Designing a minibinder for TATDN1

The minibinder in this tutorial covers a mostly helical patch on the eukaryotic deoxyribonuclease TATDN1. Leucine and valine side chains make the middle hydrophobic, with loops and charged residues around it. All structures and binding effects described here come from computation rather than experiment.

Target sequence: MPARKFIDIGANLTDLMFSGIYNGSQKHTGDLREVLLRAYNAGLEKIIVTCGCLKDLEVAKLLCASDDRLFFTVGIHPTRCQEFAKDSKACYDKLKSCLEDNPAKVVAVGECGLDYDREHFCPRDVQRTYFERQLRLAHATDLPLFMHCRSAHADLLDILRRHISEFGPVTGVVHTFDGTADQASDLINLGLYLGFNGCSLKLPENLKVVSEVPAERILLETDAPWCDIRPTHAGYQYVKTKFERKKPNRWDSHCMVAGRNEPANIVQVLEIVASVRGLSEDELAETVYQNTLIAFPRLVQ

Starting binder: MSFEELLEKLKKNLSDEDLRFLFQIMNIAHSLFDEDTAKELMKKALKKQGFSDETIELFIKMFEAFSSEFSSDSLDEFEEEEE

Predicted structure:
Amino acid sequence: MPARKFIDIGANLTDLMFSGIYNGSQKHTGDLREVLLRAYNAGLEKIIVTCGCLKDLEVAKLLCASDDRLFFTVGIHPTRCQEFAKDSKACYDKLKSCLEDNPAKVVAVGECGLDYDREHFCPRDVQRTYFERQLRLAHATDLPLFMHCRSAHADLLDILRRHISEFGPVTGVVHTFDGTADQASDLINLGLYLGFNGCSLKLPENLKVVSEVPAERILLETDAPWCDIRPTHAGYQYVKTKFERKKPNRWDSHCMVAGRNEPANIVQVLEIVASVRGLSEDELAETVYQNTLIAFPRLVQ
Amino acid sequence: MSFEELLEKLKKNLSDEDLRFLFQIMNIAHSLFDEDTAKELMKKALKKQGFSDETIELFIKMFEAFSSEFSSDSLDEFEEEEE
Repeated sequence: MPARKFIDIGANLTDLMFSGIYNGSQKHTGDLREVLLRAYNAGLEKIIVTCGCLKDLEVAKLLCASDDRLFFTVGIHPTRCQEFAKDSKACYDKLKSCLEDNPAKVVAVGECGLDYDREHFCPRDVQRTYFERQLRLAHATDLPLFMHCRSAHADLLDILRRHISEFGPVTGVVHTFDGTADQASDLINLGLYLGFNGCSLKLPENLKVVSEVPAERILLETDAPWCDIRPTHAGYQYVKTKFERKKPNRWDSHCMVAGRNEPANIVQVLEIVASVRGLSEDELAETVYQNTLIAFPRLVQ
Repeated sequence: MSFEELLEKLKKNLSDEDLRFLFQIMNIAHSLFDEDTAKELMKKALKKQGFSDETIELFIKMFEAFSSEFSSDSLDEFEEEEE
């Protein structure tokens, strides 16, 4: 039997925590090499590095040049769309150029979408305008979407339906899905995938939803360094694999860092989802791996 | 010039967001590439981002200072000198 394989569809590996910087203070040397080695040893075959602003793109390009297993997204997070609005044509052109200039590494348009819990960073009208622009960008470049949605399901759905009516079907994922079964059904009926990480597995109702969605629509992710699976989470009871952790000020190159999730922890995400579905971990891992290659065709090459 | 002195010179003319970008680039390049490759990739990234040649030069000097601080060669040299 082949070794179990994973694709992490969303890891924020440009985050300063992976540079050893926590709350503006350097606590240890940057340790991305050790983080990636742990991930590969855990079975990560590919990692999609998420970007949410223009500055992220050059950081992600540098990072992804280091390893053939690393890929990235190109987009503007809803909380950063004031940046887009400042000079909308220049921003659009920079995003498009990055997509066109990096065909072997860029696998999706995103992270884009709506976050109505974060309107103090960017008003919802601006978020909607520039989500629509990024839908057009994905259409123009024939790329899937990597989408964010918080407290905005109805508007996300409305915008997607209007876009599909005008431009045809979309492909992609709503990442970090933590919504209801009805919300999952709405998105799946549009042809989308749902991304599940530790934040998707916090509450008993989250576990019920992931147990009921079609297996062929499930993608796995860590959202590192965020969304670590904690003892207080409903999903924690199904975790089998644990890694030694140290606080940032006691950093050890052989340990994970407390409070900093890593792509290697995707094993725990798999363990939870397989357990609540009553499935073999190996069968689910294979299904999700194939789902991911279908969802992001540029990963195959 | 020390890492701290170079950092203070860079801070005078850069936003917090620019400094965050520079620290991200520096730590990633240090972690994943040899020094000569790191310098070339970092110059290219900073140029693309629109930094001035003066800022890029200061940043590369800061990277050289940063890189030597986290080198294990100092420990090896100390051990050799004791013999």

The binder's second helix lies across the patch, setting Phe21, Ile25 and Ile28 against a target surface that includes Val59, Leu62 and Leu63. The following loop and third helix also make contact. Each design is made from the reference, the best binder so far, and its replacements are kept only if predicted binding improves.

True or false: the design with E17P, F33Y and Q49K would outperform the starting reference. Result: False, it is predicted to bind far more weakly. Binder Tyr33 adds hydrogen bonds to the backbone of target Leu62 and Ser66, and Lys49 meets target Glu58. But proline removes Glu17's salt bridge to target Arg80, the binder shifts, and its Asp18 loses target Lys55. Proline may also disturb the helix, though no replacement can be singled out.

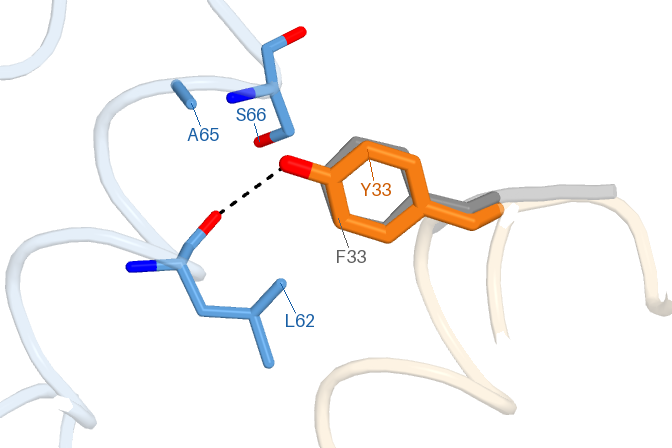
F33Y beside target Leu62, Ala65 and Ser66, with the old side chain gray, the new one orange and target residues blue. In every panel, a dashed line is a polar contact in that particular model; some don't hold up in repeat predictions, and the text doesn't count them.

Do D18Q, F23H and A45L affect how the binder binds? Result: They seem to, as predicted binding weakens. Binder His23 adds a hydrogen bond to target Gln26, and Leu45 rests against target Glu58. Neutral Gln18, however, gives up the salt bridge to target Lys55, and binder Glu17 switches its own from Arg80 to that lysine. The lost pairings may outweigh the gains.

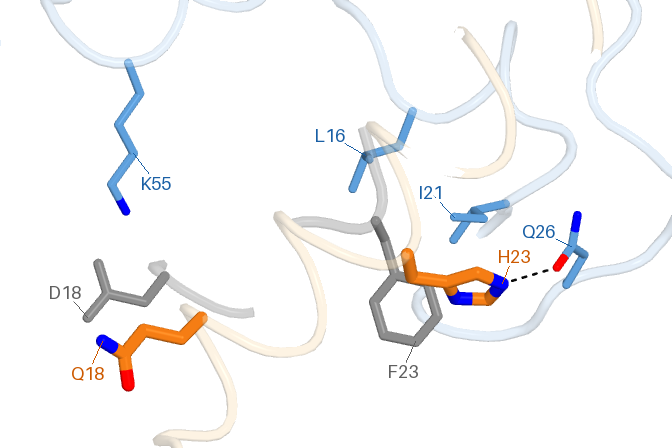
F23H and D18Q with target Leu16, Ile21, Gln26 and Lys55.

Compare the F21V, I25L and L41N design with the reference: which binds more tightly? Result: Neither, they look about equivalent in the prediction. The smaller Val21 keeps target Lys55 but loses Glu58 and Val59, while binder Leu25 and Asn41 preserve their predecessors' contacts, including target Leu62. A new salt bridge from binder Arg20 to target Asp56 may compensate.

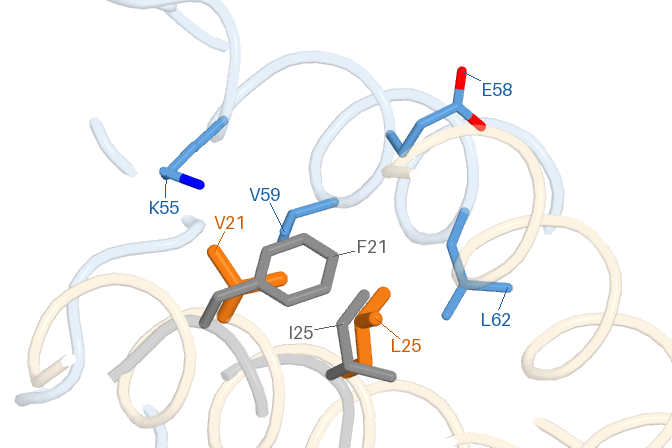
I25L and F21V with target Lys55, Glu58, Val59 and Leu62.

True or false: R20D, F21D and L41F would improve on the reference. Result: False, predicted binding is far worse, and the binder cannot be placed reliably. The original residues lay against target Leu16, Val59 and Leu62, among others. Asp21 would bring negative charge to a hydrophobic spot beside target Glu58, one plausible cause.

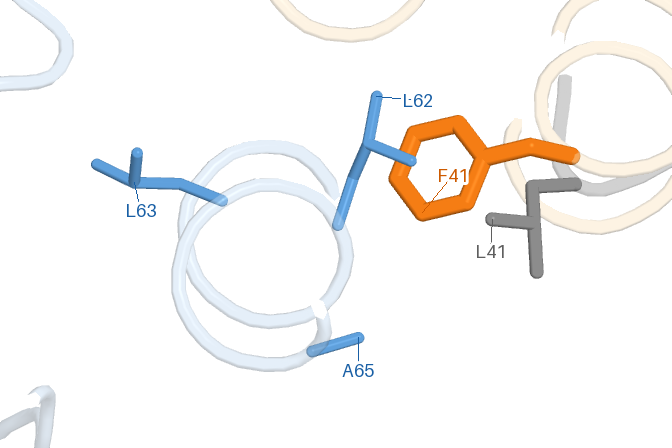
L41F, laid onto the earlier design's pose, with target Leu62, Leu63 and Ala65.

Does Q24V alone affect binding? Result: It seems to, with a large predicted loss. Valine still touches target Leu16 and Val59 but cannot make Gln24's hydrogen bond to the backbone of target Thr14. Binder Ile25 also slips off Val59. The glutamine amide probably anchors the helix to this target loop.

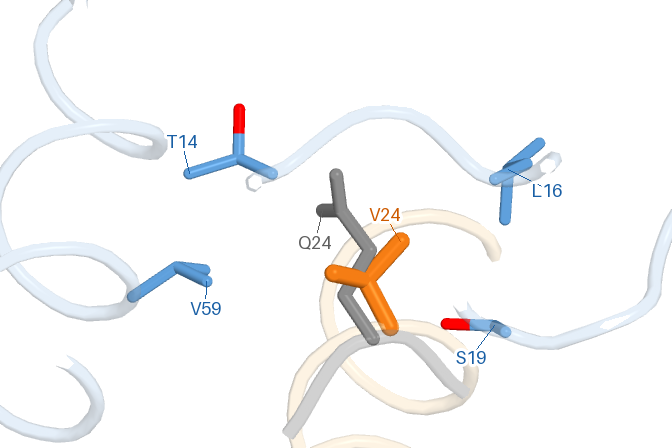
Q24V with target Thr14, Leu16, Ser19 and Val59.

Which binds more tightly, the F33T design or the reference? Result: The reference does, by a wide predicted margin. From the binder's loop, Phe33 covers target Leu62, Ala65 and Ser66. With threonine, no dependable binding arrangement emerges, suggesting that a small polar side chain cannot stand in for the ring.

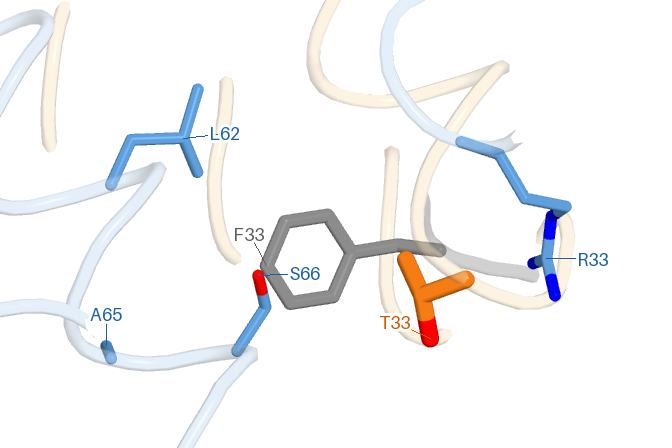
F33T with target Arg33, Leu62, Ala65 and Ser66.

True or false: the S31Q design would outperform the reference. Result: True, it is predicted to bind better and becomes the reference. Ser31 hydrogen-bonded to the backbone of target Gly30. Glutamine instead bonds to the backbone of target Phe18, Asp31 and Leu32 and to the side chain of Ser19, while its own backbone keeps a bond to target Arg33. Its length apparently reaches polar groups that serine cannot.

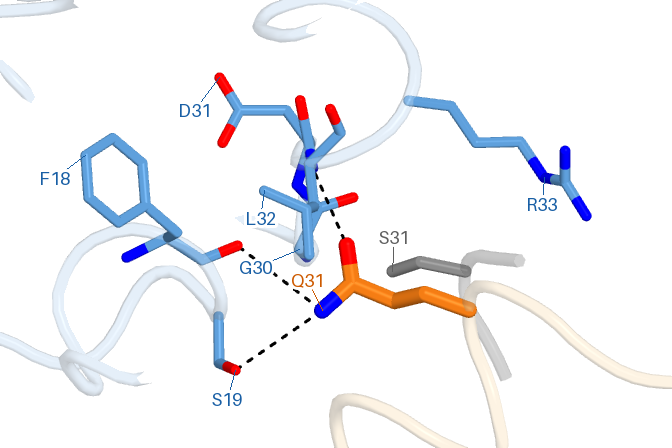
S31Q with target Phe18, Ser19 and Gly30 through Arg33.

Do Q31F, L32H and E81W change binding? Result: They seem to, as predicted binding weakens sharply and the binder's placement becomes uncertain. Phenylalanine cannot reproduce Gln31's side-chain hydrogen bonds, and histidine may fit poorly where binder Leu32 met target Arg33, Leu63 and Ser66. Binder Glu81 had no lasting contact, making its replacement a less likely cause.

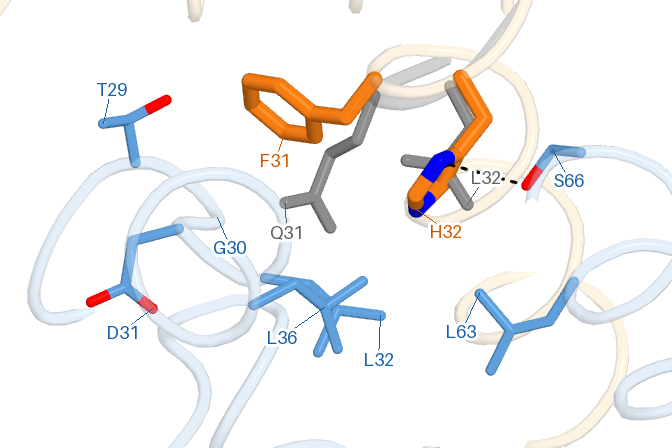
Q31F and L32H with target Gly30, Asp31, Leu32, Leu63 and Ser66.

Compare the E17D, L41I and L75F design with the reference: which holds more tightly? Result: The reference is predicted to. Binder Asp17 pairs with target Lys55 and Arg80, while Ile41 and Phe75 retain contact with target Leu62 and Gln26 respectively. These contacts do not explain the decline. Losses elsewhere might, including binder Gln31's bond to target Ser19.

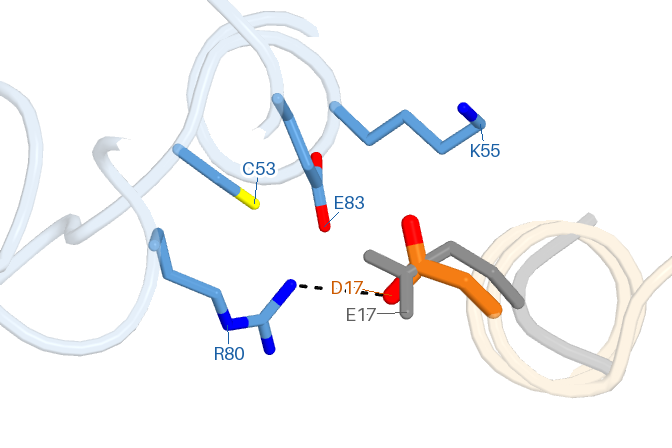
E17D with target Cys53, Lys55, Arg80 and Glu83.

True or false: A45L, E79R and E82K would beat the reference. Result: False, the design is expected to underperform. Leu45 gains contact with target Glu58 as binder Lys48 loses it, and the reversed charges in the binder's last helix hardly reach the target. Both designs containing A45L have fared worse, but it was never alone, so the cause is unclear.

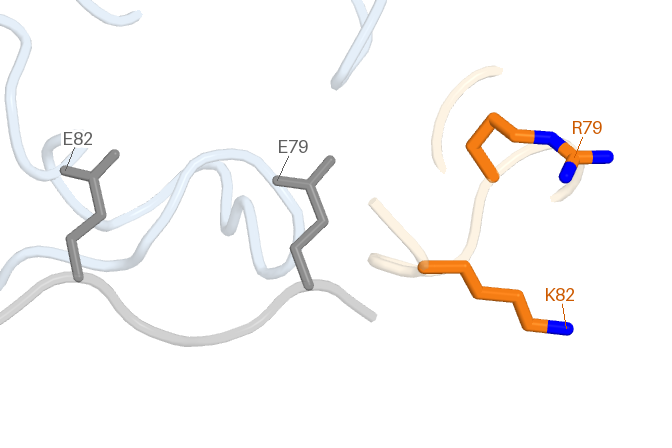
E82K and E79R, with the old binder laid onto the new pose and no target residue near enough to draw.

Do Q24T, E79Y and E82W affect binding? Result: Apparently so, since modelled binding weakens. Binder Tyr79 gains contact with target Ile21 and Gln26, and Trp82 finds no stable partner. Thr24, like valine earlier, misses the backbone of target Thr14, which suggests that this position needs reach as well as polarity.

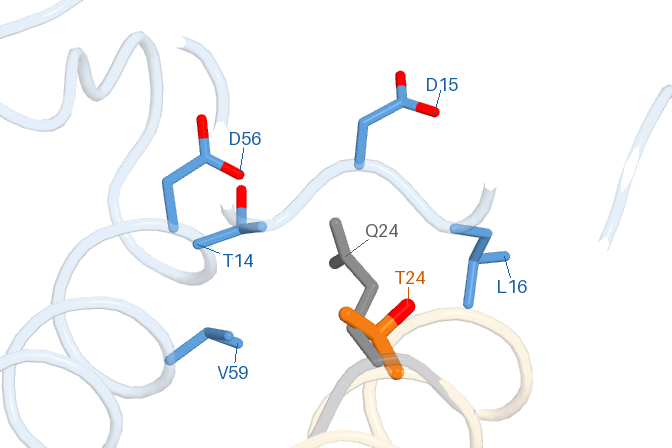
Q24T with target Thr14, Leu16 and Val59.

Which binds more tightly, the K48E design or the reference? Result: Neither, their predicted binding is similar, so Lys48 stays. The replacement gives up a salt bridge to target Asp101 and trades a like-charge approach to target Lys61 for one to Glu58. On this mixed-charge surface, the effects may roughly cancel.

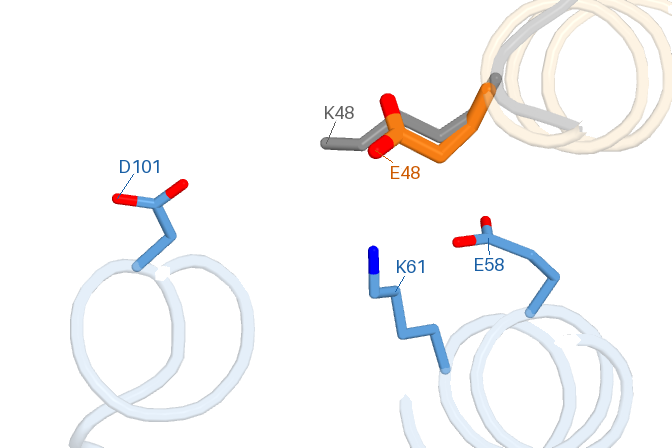
K48E with target Glu58, Lys61 and Asp101.

True or false: E82Q would outperform the reference. Result: False, the two are predicted to roughly tie. Neither side chain makes lasting contact with the target from the binder's tail, so removing the charge probably changes little.

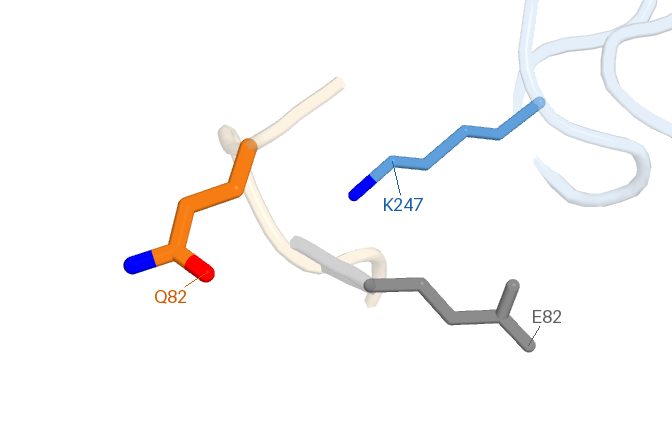
E82Q near target Lys247, with the old binder laid onto the new pose.

Does D73S affect binding? Result: It doesn't appear to in the prediction, and the reference stands. This binder loop position has no consistent target partner as either aspartate or serine.

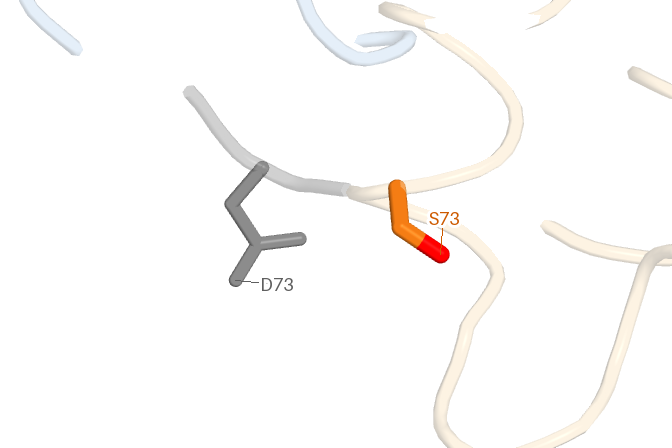
D73S, with the old binder laid onto the new pose and no target residue near enough to draw.

Compare the F33Y, K48E and Q49M design with the reference: which binds more tightly? Result: The new design is predicted to, and it becomes the reference. Tyr33 keeps a ring against target Leu62 and Ser66 and adds hydrogen bonds to their backbone. Glu48 forms a salt bridge and a backbone hydrogen bond with target Lys94, while Met49 extends its contacts to target Leu54. K48E alone made little difference, and F33Y appeared earlier in a much poorer design, so the credit belongs to the combination.

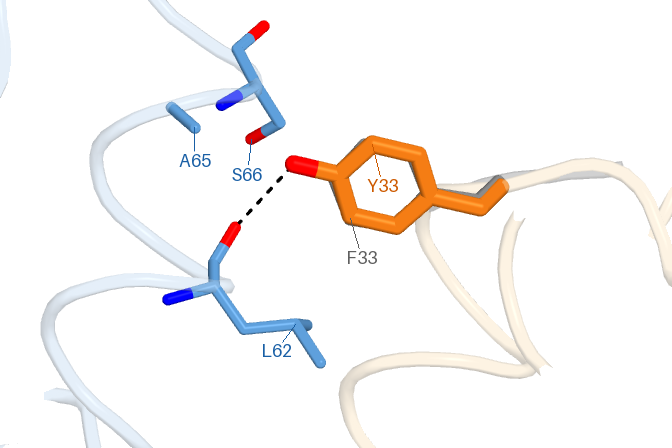
F33Y with target Leu62, Ala65 and Ser66.

True or false: A29N, L41E and F51I would improve on the reference. Result: False, the design is predicted to bind far worse, with no reliable placement. Binder Ala29 and Leu41 both touched target Leu62, whereas Phe51 had no regular target contact. Surrounding that leucine with an amide and a charge is probably costly, although uncharged Asn41 was tolerated earlier.

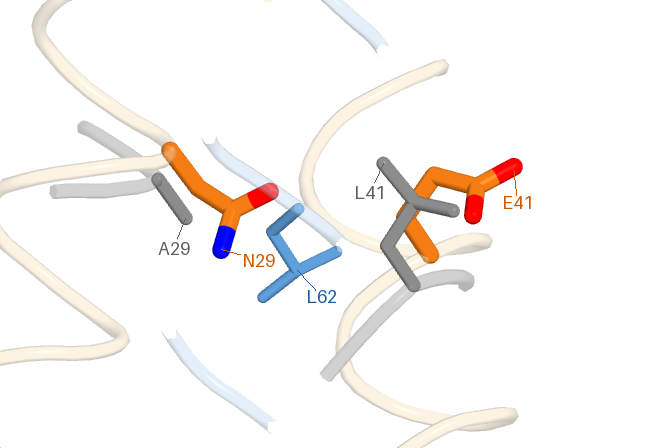
A29N and L41E with target Leu62.

Do E17K, I28L and E48Y affect binding? Result: They seem to, with a steep predicted decline. Lys17 cannot pair with target Arg80, Leu28 leaves target Thr14 and Leu63 for Leu62, and Tyr48 touches target Lys94 without the salt bridge. The binder shifts, and its Gln31 loses target Phe18 and Ser19. Any of these could contribute.

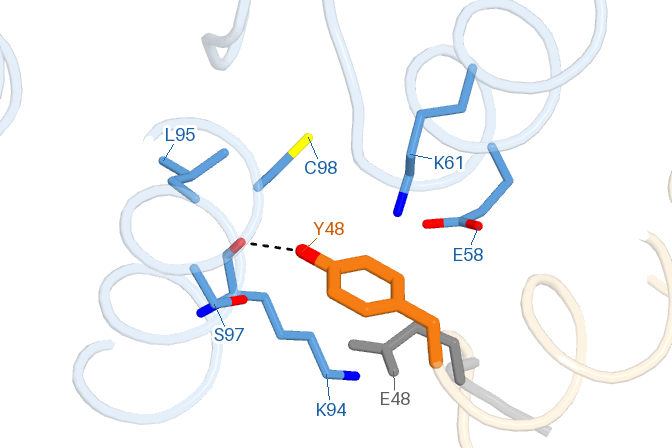
E48Y with target Glu58, Lys61 and Lys94.

The best design overall carries S31Q, F33Y, K48E and Q49M. It is predicted to bind far better than the start, with a confidently modelled interface.

Final binder: MSFEELLEKLKKNLSDEDLRFLFQIMNIAHQLYDEDTAKELMKKALKEMGFSDETIELFIKMFEAFSSEFSSDSLDEFEEEEE

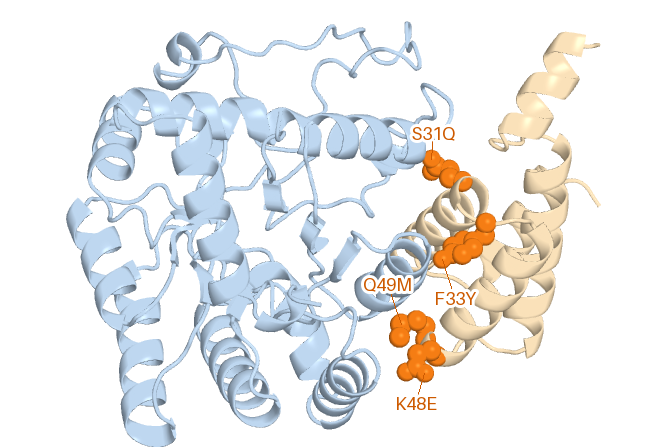
The final complex, with the target pale blue, the binder pale orange and side chains that differ from the start as orange spheres.

The predictions favor a binder that covers the hydrophobic surface around target Leu62 and hydrogen-bonds to nearby backbone. The clearest evidence supports glutamine at binder positions 24 and 31 and an aromatic ring at 33. Combined replacements suggest keeping mostly nonpolar side chains at 21, 25, 28, 29, 32 and 41, and acids at 17 and 18 facing target Arg80 and Lys55. Binder Glu48 and Met49 are favored together with Tyr33. The predictions argue against shortening 24 or 33 and, less directly, against charge at 21 or 41 and proline or lysine at 17. Removing an acid at 73 or 82, outside the contact surface, offers no predicted gain.